# Fitting a helical minibinder to a DUF2262 protein

We begin with an 83-residue minibinder built around two helices. How does it sit on its target, a DUF2262 domain-containing protein? For now we can't say, because the prediction gives it no reliable placement.

Here is the starting design: QLTEKEYERIKKILDKLYPILTPIEKRLLMRRRELRRRIWYVRRRGGSREEEEELKEELAEVKAQLPAAMKIFNIIYDFRRAQ

And here is the target: MDRVIKSELIGVFVYEGISKAYSHKGGDIHWSLDMRDESADFNEMMKRAEKLFLCIQEFDENAKLAITDKLINYKNDFWPEYDENDESLNWDDVDAGKYDVTKEKFERAITLLDIVINDNNIYCEYDDGGLFGGHRIHVYFNNKYKLLSADI

Predicted structure:
Amino acid sequence: MDRVIKSELIGVFVYEGISKAYSHKGGDIHWSLDMRDESADFNEMMKRAEKLFLCIQEFDENAKLAITDKLINYKNDFWPEYDENDESLNWDDVDAGKYDVTKEKFERAITLLDIVINDNNIYCEYDDGGLFGGHRIHVYFNNKYKLLSADI
Amino acid sequence: QLTEKEYERIKKILDKLYPILTPIEKRLLMRRRELRRRIWYVRRRGGSREEEEELKEELAEVKAQLPAAMKIFNIIYDFRRAQ
């Protein structure tokens, strides 16, 4: 297999021996085809990547809704928008939800950065938009684009 | 830069640690929040100084533990992002 492969839809992929993946880093979203599994079929993985690329806006919109539904309570319970060191903080206000982030704000804050096509799933990383202290959001989808997991 | 052998060794260790450490970090964060909340209510209702000081001592213990927990979490996070 050549080290450099061009997708007419996505762009140039370069094989990276240490990661055992073909990666495209020429755009705002980084794409990788994970070749670590011995059964990995490059042509099928490229077809899956190109299919997803053609519907990326719809995928991302739906993904953000699903990620938000999964993580909104974790955000508001563990990563609050108030200063943890403010000893004058009014806890009646906190309990009333004054500092809660809305689902709409959560959705607007996160940004798709990376897509990795694996044999049996799709792995994505989202920028957290500052919601989780700069930690990336690690997300898995099945091949029908349904959320399997989202974690910090 | 990690060598392939160093990466595999570290990965093996982190895969065993990750499921243990993430609940510990979450528990410490929750406990800090709850202790801060309790101290505020004790002060507001005019509770005893003894009660407030006990809560502050517990909070200080949690605050001392959090930097270590956060460092370990950040190491796992950075390792998972390495390319």
């Amino acid at each position: 297999m050549d080290r450099v492969i061009k997708s007419e839809l996505i762009g140039v992929f370069v094989y990276e021996g240490i990661s055992k993946a073909y990666s495209h880093k020429g755009g705002d979203i980084h794409w990788s085809l994970d070749m670590r599994d011995e059964s990995a079929d490059f042509n099928e993985m490229m077809k899956r990547a190109e299919k997803l690329f053609l519907c990326i806006q719809e995928f991302d919109e739906n993904a953000k809704l699903a990620i938000t539904d999964k993580l909104i309570n974790y955000k508001n319970d563990f990563w609050p928008e108030y200063d943890e060191n403010d000893e004058s903080l009014n806890w009646d206000d906190v309990d009333a939800g004054k500092y809660d982030v809305t689902k709409e704000k959560f959705e607007r804050a996160i940004t798709l950065l990376d897509i990795v096509i694996n044999d049996n799933n799709i792995y994505c990383e989202y920028d957290d938009g500052g919601l989780f202290g700069g930690h990336r959001i690690h997300v898995y989808f099945n091949n029908k684009y349904k959320l399997l997991s989202a974690d910090i | 830069q990690l060598t392939e052998k160093e990466y595999e060794r570290i990965k093996k260790i982190l895969d065993k640690l990750y499921p243990i450490l993430t609940p510990i970090e979450k528990r410490l964060l929750m406990r800090r929040r709850e202790l801060r909340r309790r101290i505020w209510y004790v002060r507001r209702r005019g509770g005893s100084r003894e009660e407030e000081e006990e809560l502050k001592e517990e909070l200080a213990e949690v605050k001392a533990q959090l930097p270590a927990a956060m460092k370990i979490f950040n190491i796992i996070y950075d390792f998972r992002r390495a390319q």

Every structure and change in binding we discuss is computed, not measured. In each round, a script picks mutations and applies them to the best design so far.

## Along the two helices

Round 1: given Y18→W and Y77→D, the model expects greatly improved binding. The binder now has a definite position. Its D77, on helix 2, hydrogen-bonds to target H138, while its W18, on helix 1, only grazes target I152. A carboxylate is a natural partner for histidine, so the aspartate may matter more, though we can't separate the two mutations. Both carry forward.

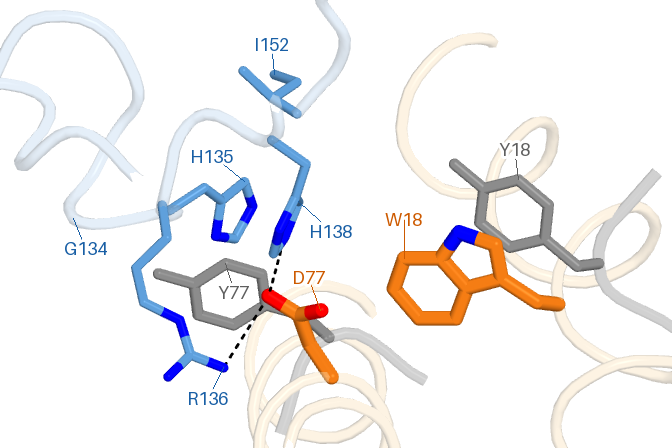
Y77→D and Y18→W near target H135, R136, H138 and I152, with old side chains gray, new ones orange and target residues blue. Only one of the repeated predictions is pictured each time, with dashes for its possible hydrogen bonds; some don't hold up in repeat predictions, and the text doesn't count them.

Round 2 brings L29→F, R37→Y and K63→L, and predicted binding worsens sharply. The placement becomes uncertain, so we can only ask what is given up. Binder L29 rests against target F78 and W79, binder R37 meets target W91 and pairs with D95, and binder K63 hydrogen-bonds to target N85. Crowding or lost polar contacts could be responsible. We stay with the round 1 design.

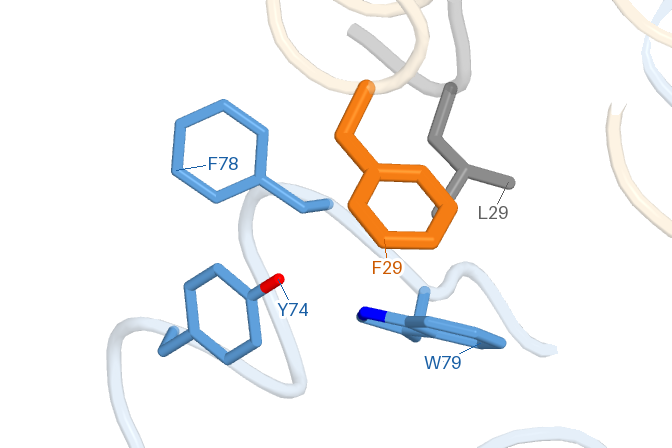
L29→F beside target Y74, F78 and W79.

If we apply E8→V and F73→D in round 3, binding is expected to fall steeply, and no dependable pose emerges. Binder E8 has no lasting partner, but F73 lies against target H135 and I152. Replacing that ring with a small, charged group that prefers water is the likelier cause. Neither mutation stays.

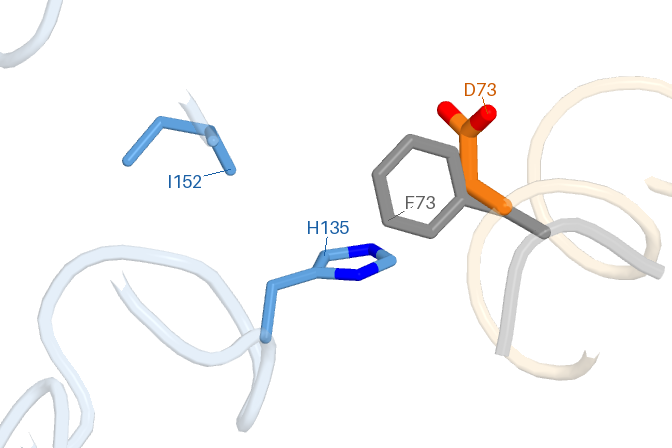
F73→D beside target H135 and I152.

Following K26→Y, M70→K and F73→L in round 4, the modelled complex is far less stable, and its arrangement is unclear. All three positions have ring partners beforehand: binder K26 touches target Y74 and F78, binder M70 touches target W79, and binder F73 touches target H135 as well as I152. A charge in place of methionine may be costly, but any of the three could contribute. We drop them.

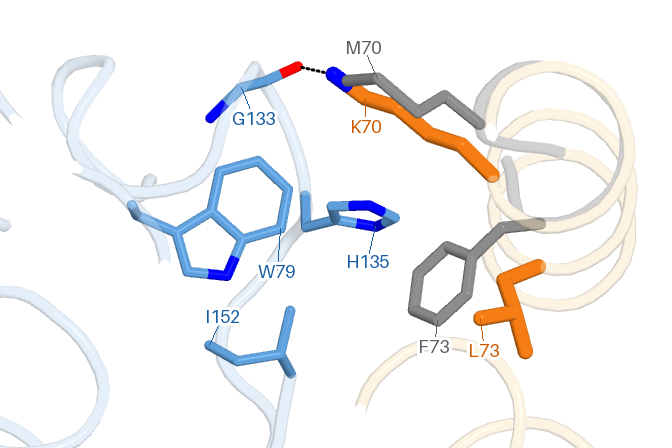
M70→K and F73→L with target W79, G133, H135 and I152.

In round 5, E25→Y, R33→H and W40→Y make a looser binder, by prediction, than the best design so far. Binder Y25 keeps target W79 but loses the glutamate's hydrogen bond to target H135. Binder H33 bonds to the target backbone at D77 instead of N76, and binder Y40 bonds to target N90 and D92 instead of the L89 backbone. Elsewhere, binder A82 gains contacts while K63 and M70 lose theirs with target N85 and W79. The gains apparently don't cover the losses, and we keep none of this.

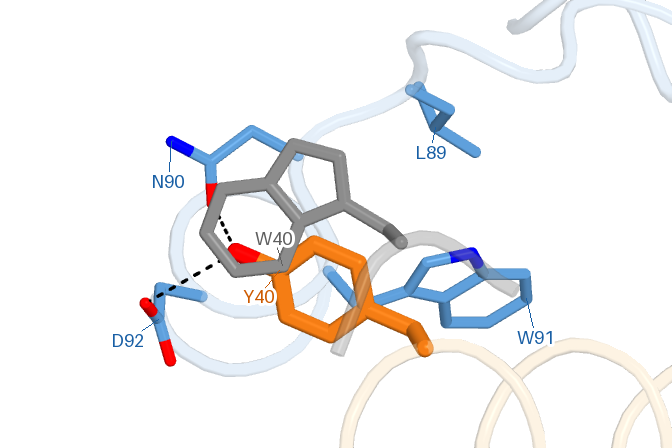
W40→Y among target L89, N90, W91 and D92.

## Helix 1 and the target's aromatic stretch

The round 6 variant, R33→K with R36→Y, behaves in the model as a much improved binder. Binder K33 hydrogen-bonds to the backbone of target D77 and stays against W91. Binder Y36 gives up arginine's bonds around target E84, lying instead against E81, Y82 and W91 and bonding to the Y82 backbone.

Now notice a residue we haven't changed. Binder R32 leaves target E84 and hydrogen-bonds to the backbone of target F78, W79 and P80. Plausibly, tyrosine suits its aromatic neighbors and lets this arginine settle against the loop. Both mutations carry forward.

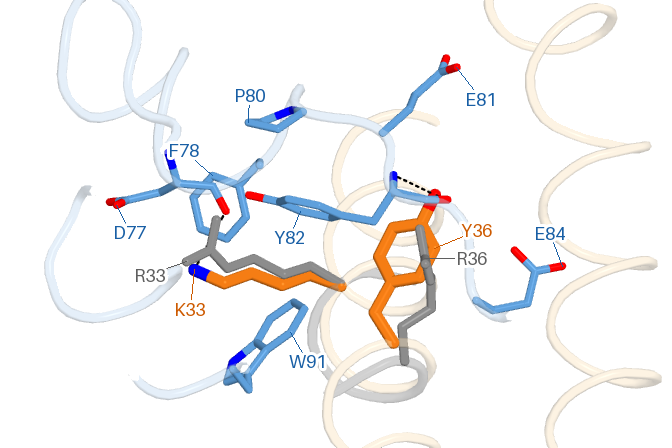
R36→Y and R33→K with target D77, E81, Y82, E84 and W91.

Given L29→V and R32→Q in round 7, we get much diminished predicted binding. Binder V29 touches target F78 instead of W79. Binder Q32 bonds to target E84, replacing arginine's backbone bonds and its salt bridge to target E81. The binder shifts, and its E25 loses target W79 and H135. The shorter side chains may be unable to hold the helix in register, so we keep the round 6 design.

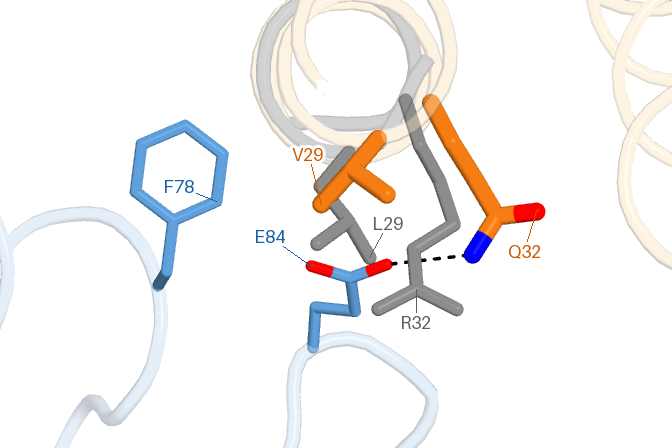
R32→Q and L29→V near target F78 and E84, with the old binder laid onto the new pose.

Round 8 concerns W18→K, K26→H and M30→A, and computed binding improves. Binder W18 has no regular partner by now, and K18 only brushes target H138, D151 and I152. Binder H26 meets target F78 instead of Y74, and the small A30 still reaches that same ring. On helix 2, R81 gains a salt bridge to target D114 and M70 reaches target G133, although binder F73 and N74 lose contacts. A subtle reseating may explain the gain. This becomes the best design so far.

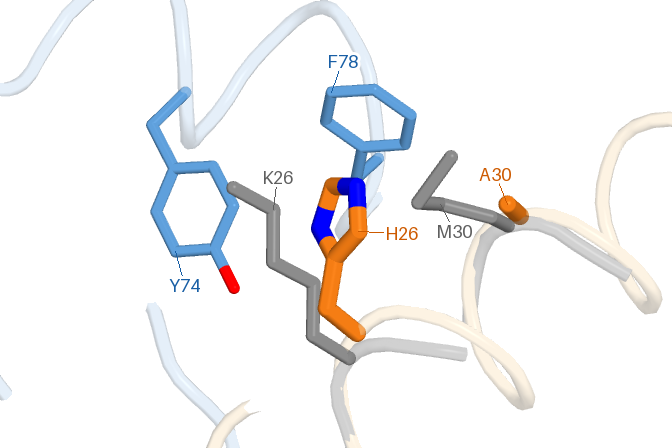
K26→H and M30→A beside target Y74 and F78.

## From the chain ends to the target's loop

If round 9 adds E8→N and K16→E, binding is predicted to stay about flat. Neither binder position holds on to the target before or after, which probably explains why even a charge reversal passes unnoticed. The round 8 design stays.

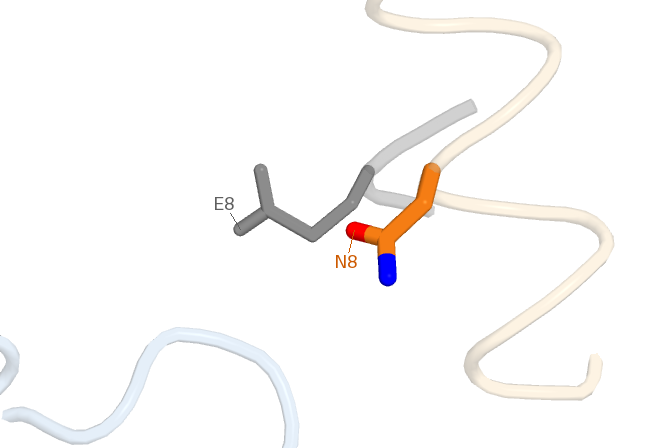
E8→N, with no target residue near enough to draw.

Following E54→A and Q83→N in round 10, the modelled complex is about equally stable. Binder position 54 has no steady partner either way. At the binder's tip, Q83 leans on target S19, whereas N83 touches target I18 and bonds to S19 through its own backbone. It looks like an even trade, and we don't adopt it.

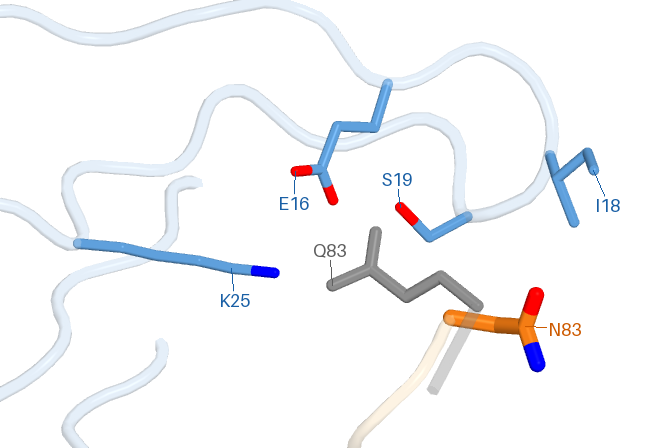
Q83→N near target E16, I18, S19 and K25.

In round 11, L2→F, R32→P and R81→A are predicted to make a far looser binder. It takes a different pose. Binder P32 only skims target F78 and P80; proline cannot donate arginine's hydrogen bonds and tends to disrupt helices. Binder A81 loses the salt bridges to target D114 and E125, and binder F2 loses a faint touch on target I18. Either arginine's removal could account for much of this. We discard all three.

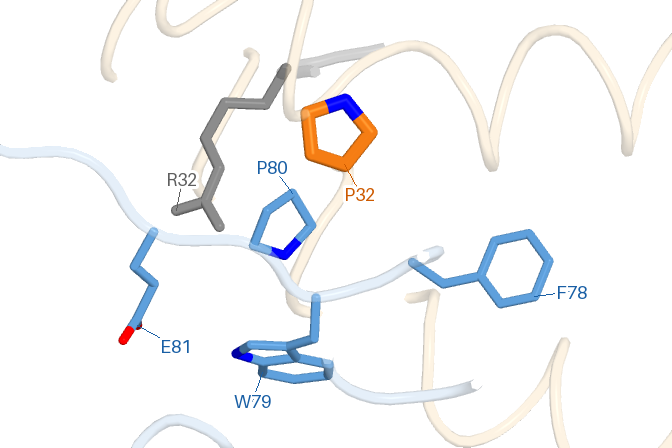
R32→P beside target F78, W79, P80 and E81.

The round 12 variant, Q1→G with Q83→N, is computed to bind about as well as the best design so far. Binder position 1 has no lasting contact, and N83 again bonds through its backbone to target S19. The tips seem tolerant, and we continue from round 8.

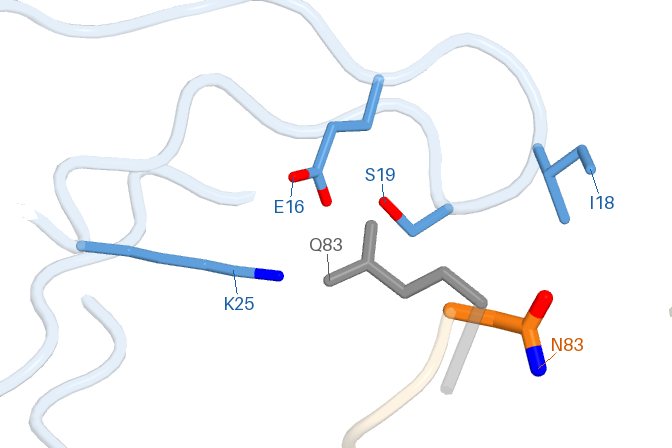
Q83→N with target E16, I18, S19 and K25.

## The acidic loop and the histidine patch

Given K33→N and L59→N in round 13, the model expects greatly diminished binding and can no longer place the binder with assurance. Binder K33 has the length to bond to the backbone of target D77 while lying against W91, and asparagine may be too short for that. Binder L59, which rests on target E84, also turns polar. Neither mutation is kept.

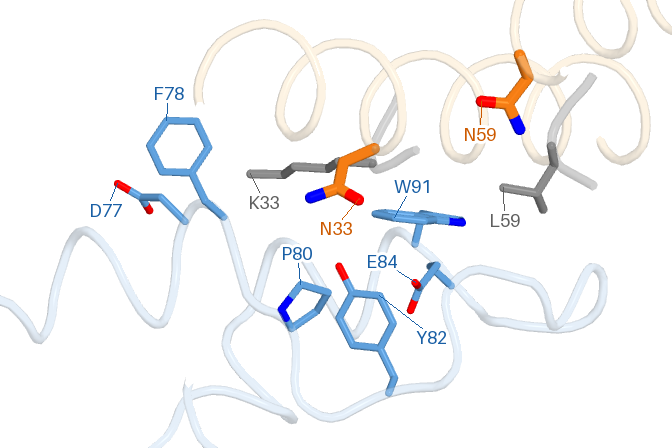
K33→N and L59→N near target D77, Y82, E84 and W91.

Round 14 turns to R32→M and Y36→S, and predicted binding worsens greatly. Methionine's side chain cannot donate hydrogen bonds to the target backbone, and serine has no ring to lay against target E81 and Y82. Both end up at target E84, with serine still touching W91. As the pose slips, binder Y7 loses target I18 and binder E25 loses target W79, suggesting that a local change can unseat distant contacts. We set this variant aside.

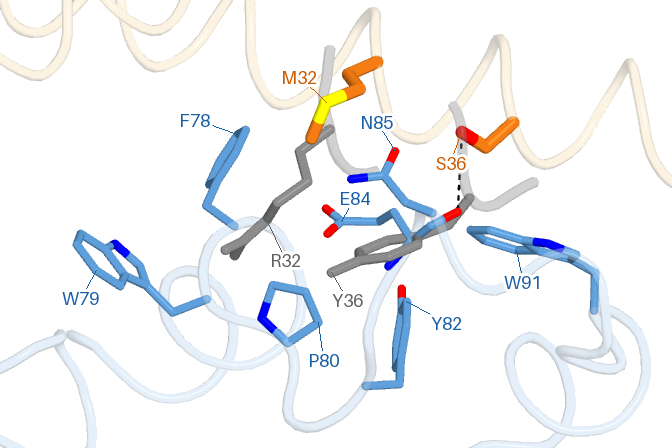
Y36→S and R32→M with target F78, W79, P80, Y82, E84 and W91.

If we apply L29→K, R32→K and R37→H in round 15, binding is expected to go far down, with no trustworthy pose to inspect. Binder K29 puts a charge where leucine meets target W79, and binder H37 alters a contact with target W91. At binder position 32, lysine keeps the charge but lacks arginine's broad, forked head, which may be needed to span the target backbone. We carry none forward.

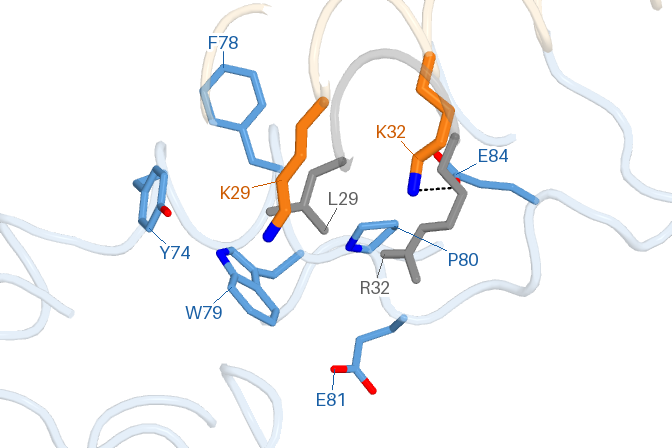
R32→K and L29→K near target F78, W79, P80 and E81.

Following Y36→R and D77→Y in round 16, the predicted complex is much less stable. Both mutations restore starting residues. Binder R36 keeps target W91 but trades E81 and Y82 for E84 and N85. Binder Y77 trades target R136 and H138 for G134 and H135. The binder moves, and its Y7 and E25 lose contacts again. New hydrogen bonds apparently don't make up for the displaced fit, so we undo both.

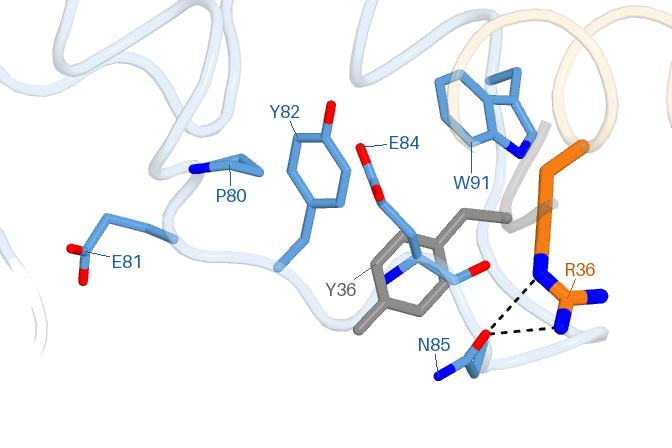
Y36→R among target E81, Y82, E84, N85 and W91.

In round 17, K33→A and L59→V give a far looser binder in the prediction. Binder A33 no longer reaches target D77 or W91, and binder V59 scarcely meets target E84. Binder H26, A30 and R32 also lose contacts with target F78. As in round 13, reach seems to matter, although these two positions again change together. The best design so far stands.

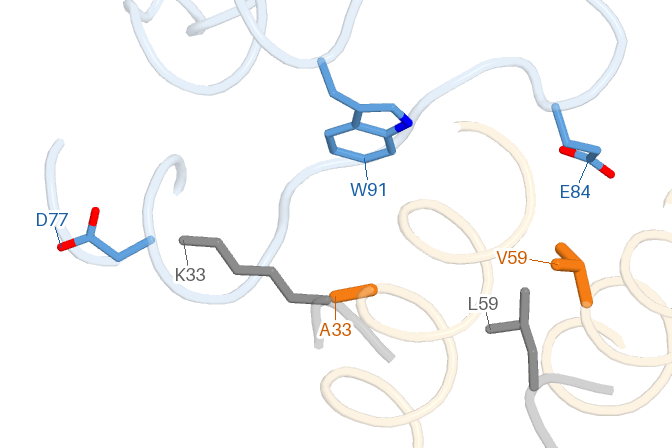
K33→A and L59→V with target D77, E84 and W91.

The round 18 variant, with Y36→W, F73→Y and D77→T, behaves in the model as a compromised binder. Binder W36 retains tyrosine's partners and adds target E84, though binder R32 loses its bond to target W79. On helix 2, Y73 leaves target H135 for a glancing touch on H138, and binder T77 loses target R136 and H138. That points toward helix 2 as the cause, without proving it. We keep none of the three.

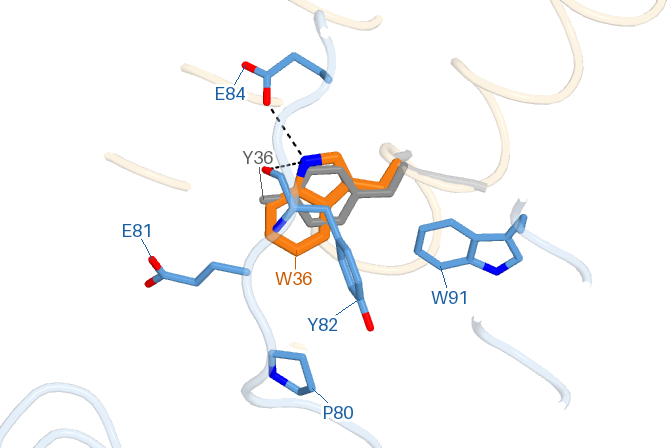
Y36→W among target P80, E81, Y82, E84 and W91.

## The whole interface

The best design overall comes from round 8. It carries Y18→K, K26→H, M30→A, R33→K, R36→Y and Y77→D, has a confidently modelled interface, and is predicted to bind far better than the start.

Here is its sequence: QLTEKEYERIKKILDKLKPILTPIEHRLLARRKELYRRIWYVRRRGGSREEEEELKEELAEVKAQLPAAMKIFNIIDDFRRAQ

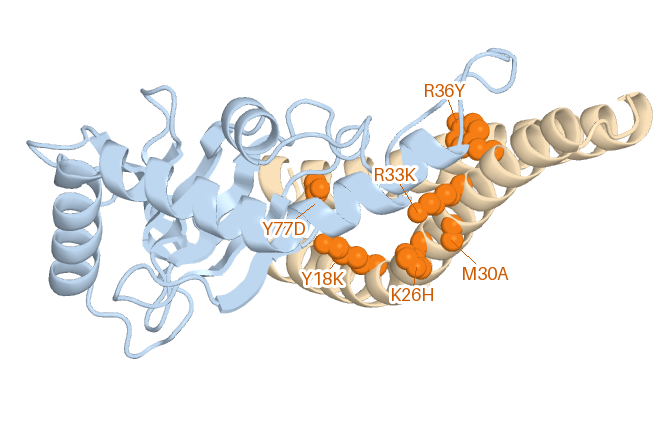
The final complex, with the target pale blue, the binder pale orange and side chains that differ from the start as orange spheres.

So what does this target want? Our mutations always come in groups, so preferences at single positions remain inferences.

On helix 1, the predictions favor side chains that cover the target's aromatic rings and hydrogen-bond to its backbone. That means arginine at 32 for the target backbone from F78 to P80, lysine at 33 for target D77 and W91, and tyrosine at 36 for target E81, Y82 and W91. Around them, binder L29 offers a medium-sized hydrophobic group to target W79, binder H26 and A30 meet target F78, and binder R37 and W40 lie against target W91. Binder E25 supplies a carboxylate for target H135.

On helix 2, they favor hydrophobic M70 and F73 against target H135, aspartate at 77 for target H138, and arginine at 81 for target D114 and E125, despite the like charge of target R136 nearby. Binder K56, L59 and K63 gather around target E84.

The predictions argue against replacing binder R32, even with lysine, shortening K33 and L59 together, removing the ring at 36, or putting charges at 29, 70 or 73. They are largely indifferent to the mutations in rounds 9, 10 and 12, which suggests room to vary binder positions 1, 8, 16, 54 and 83.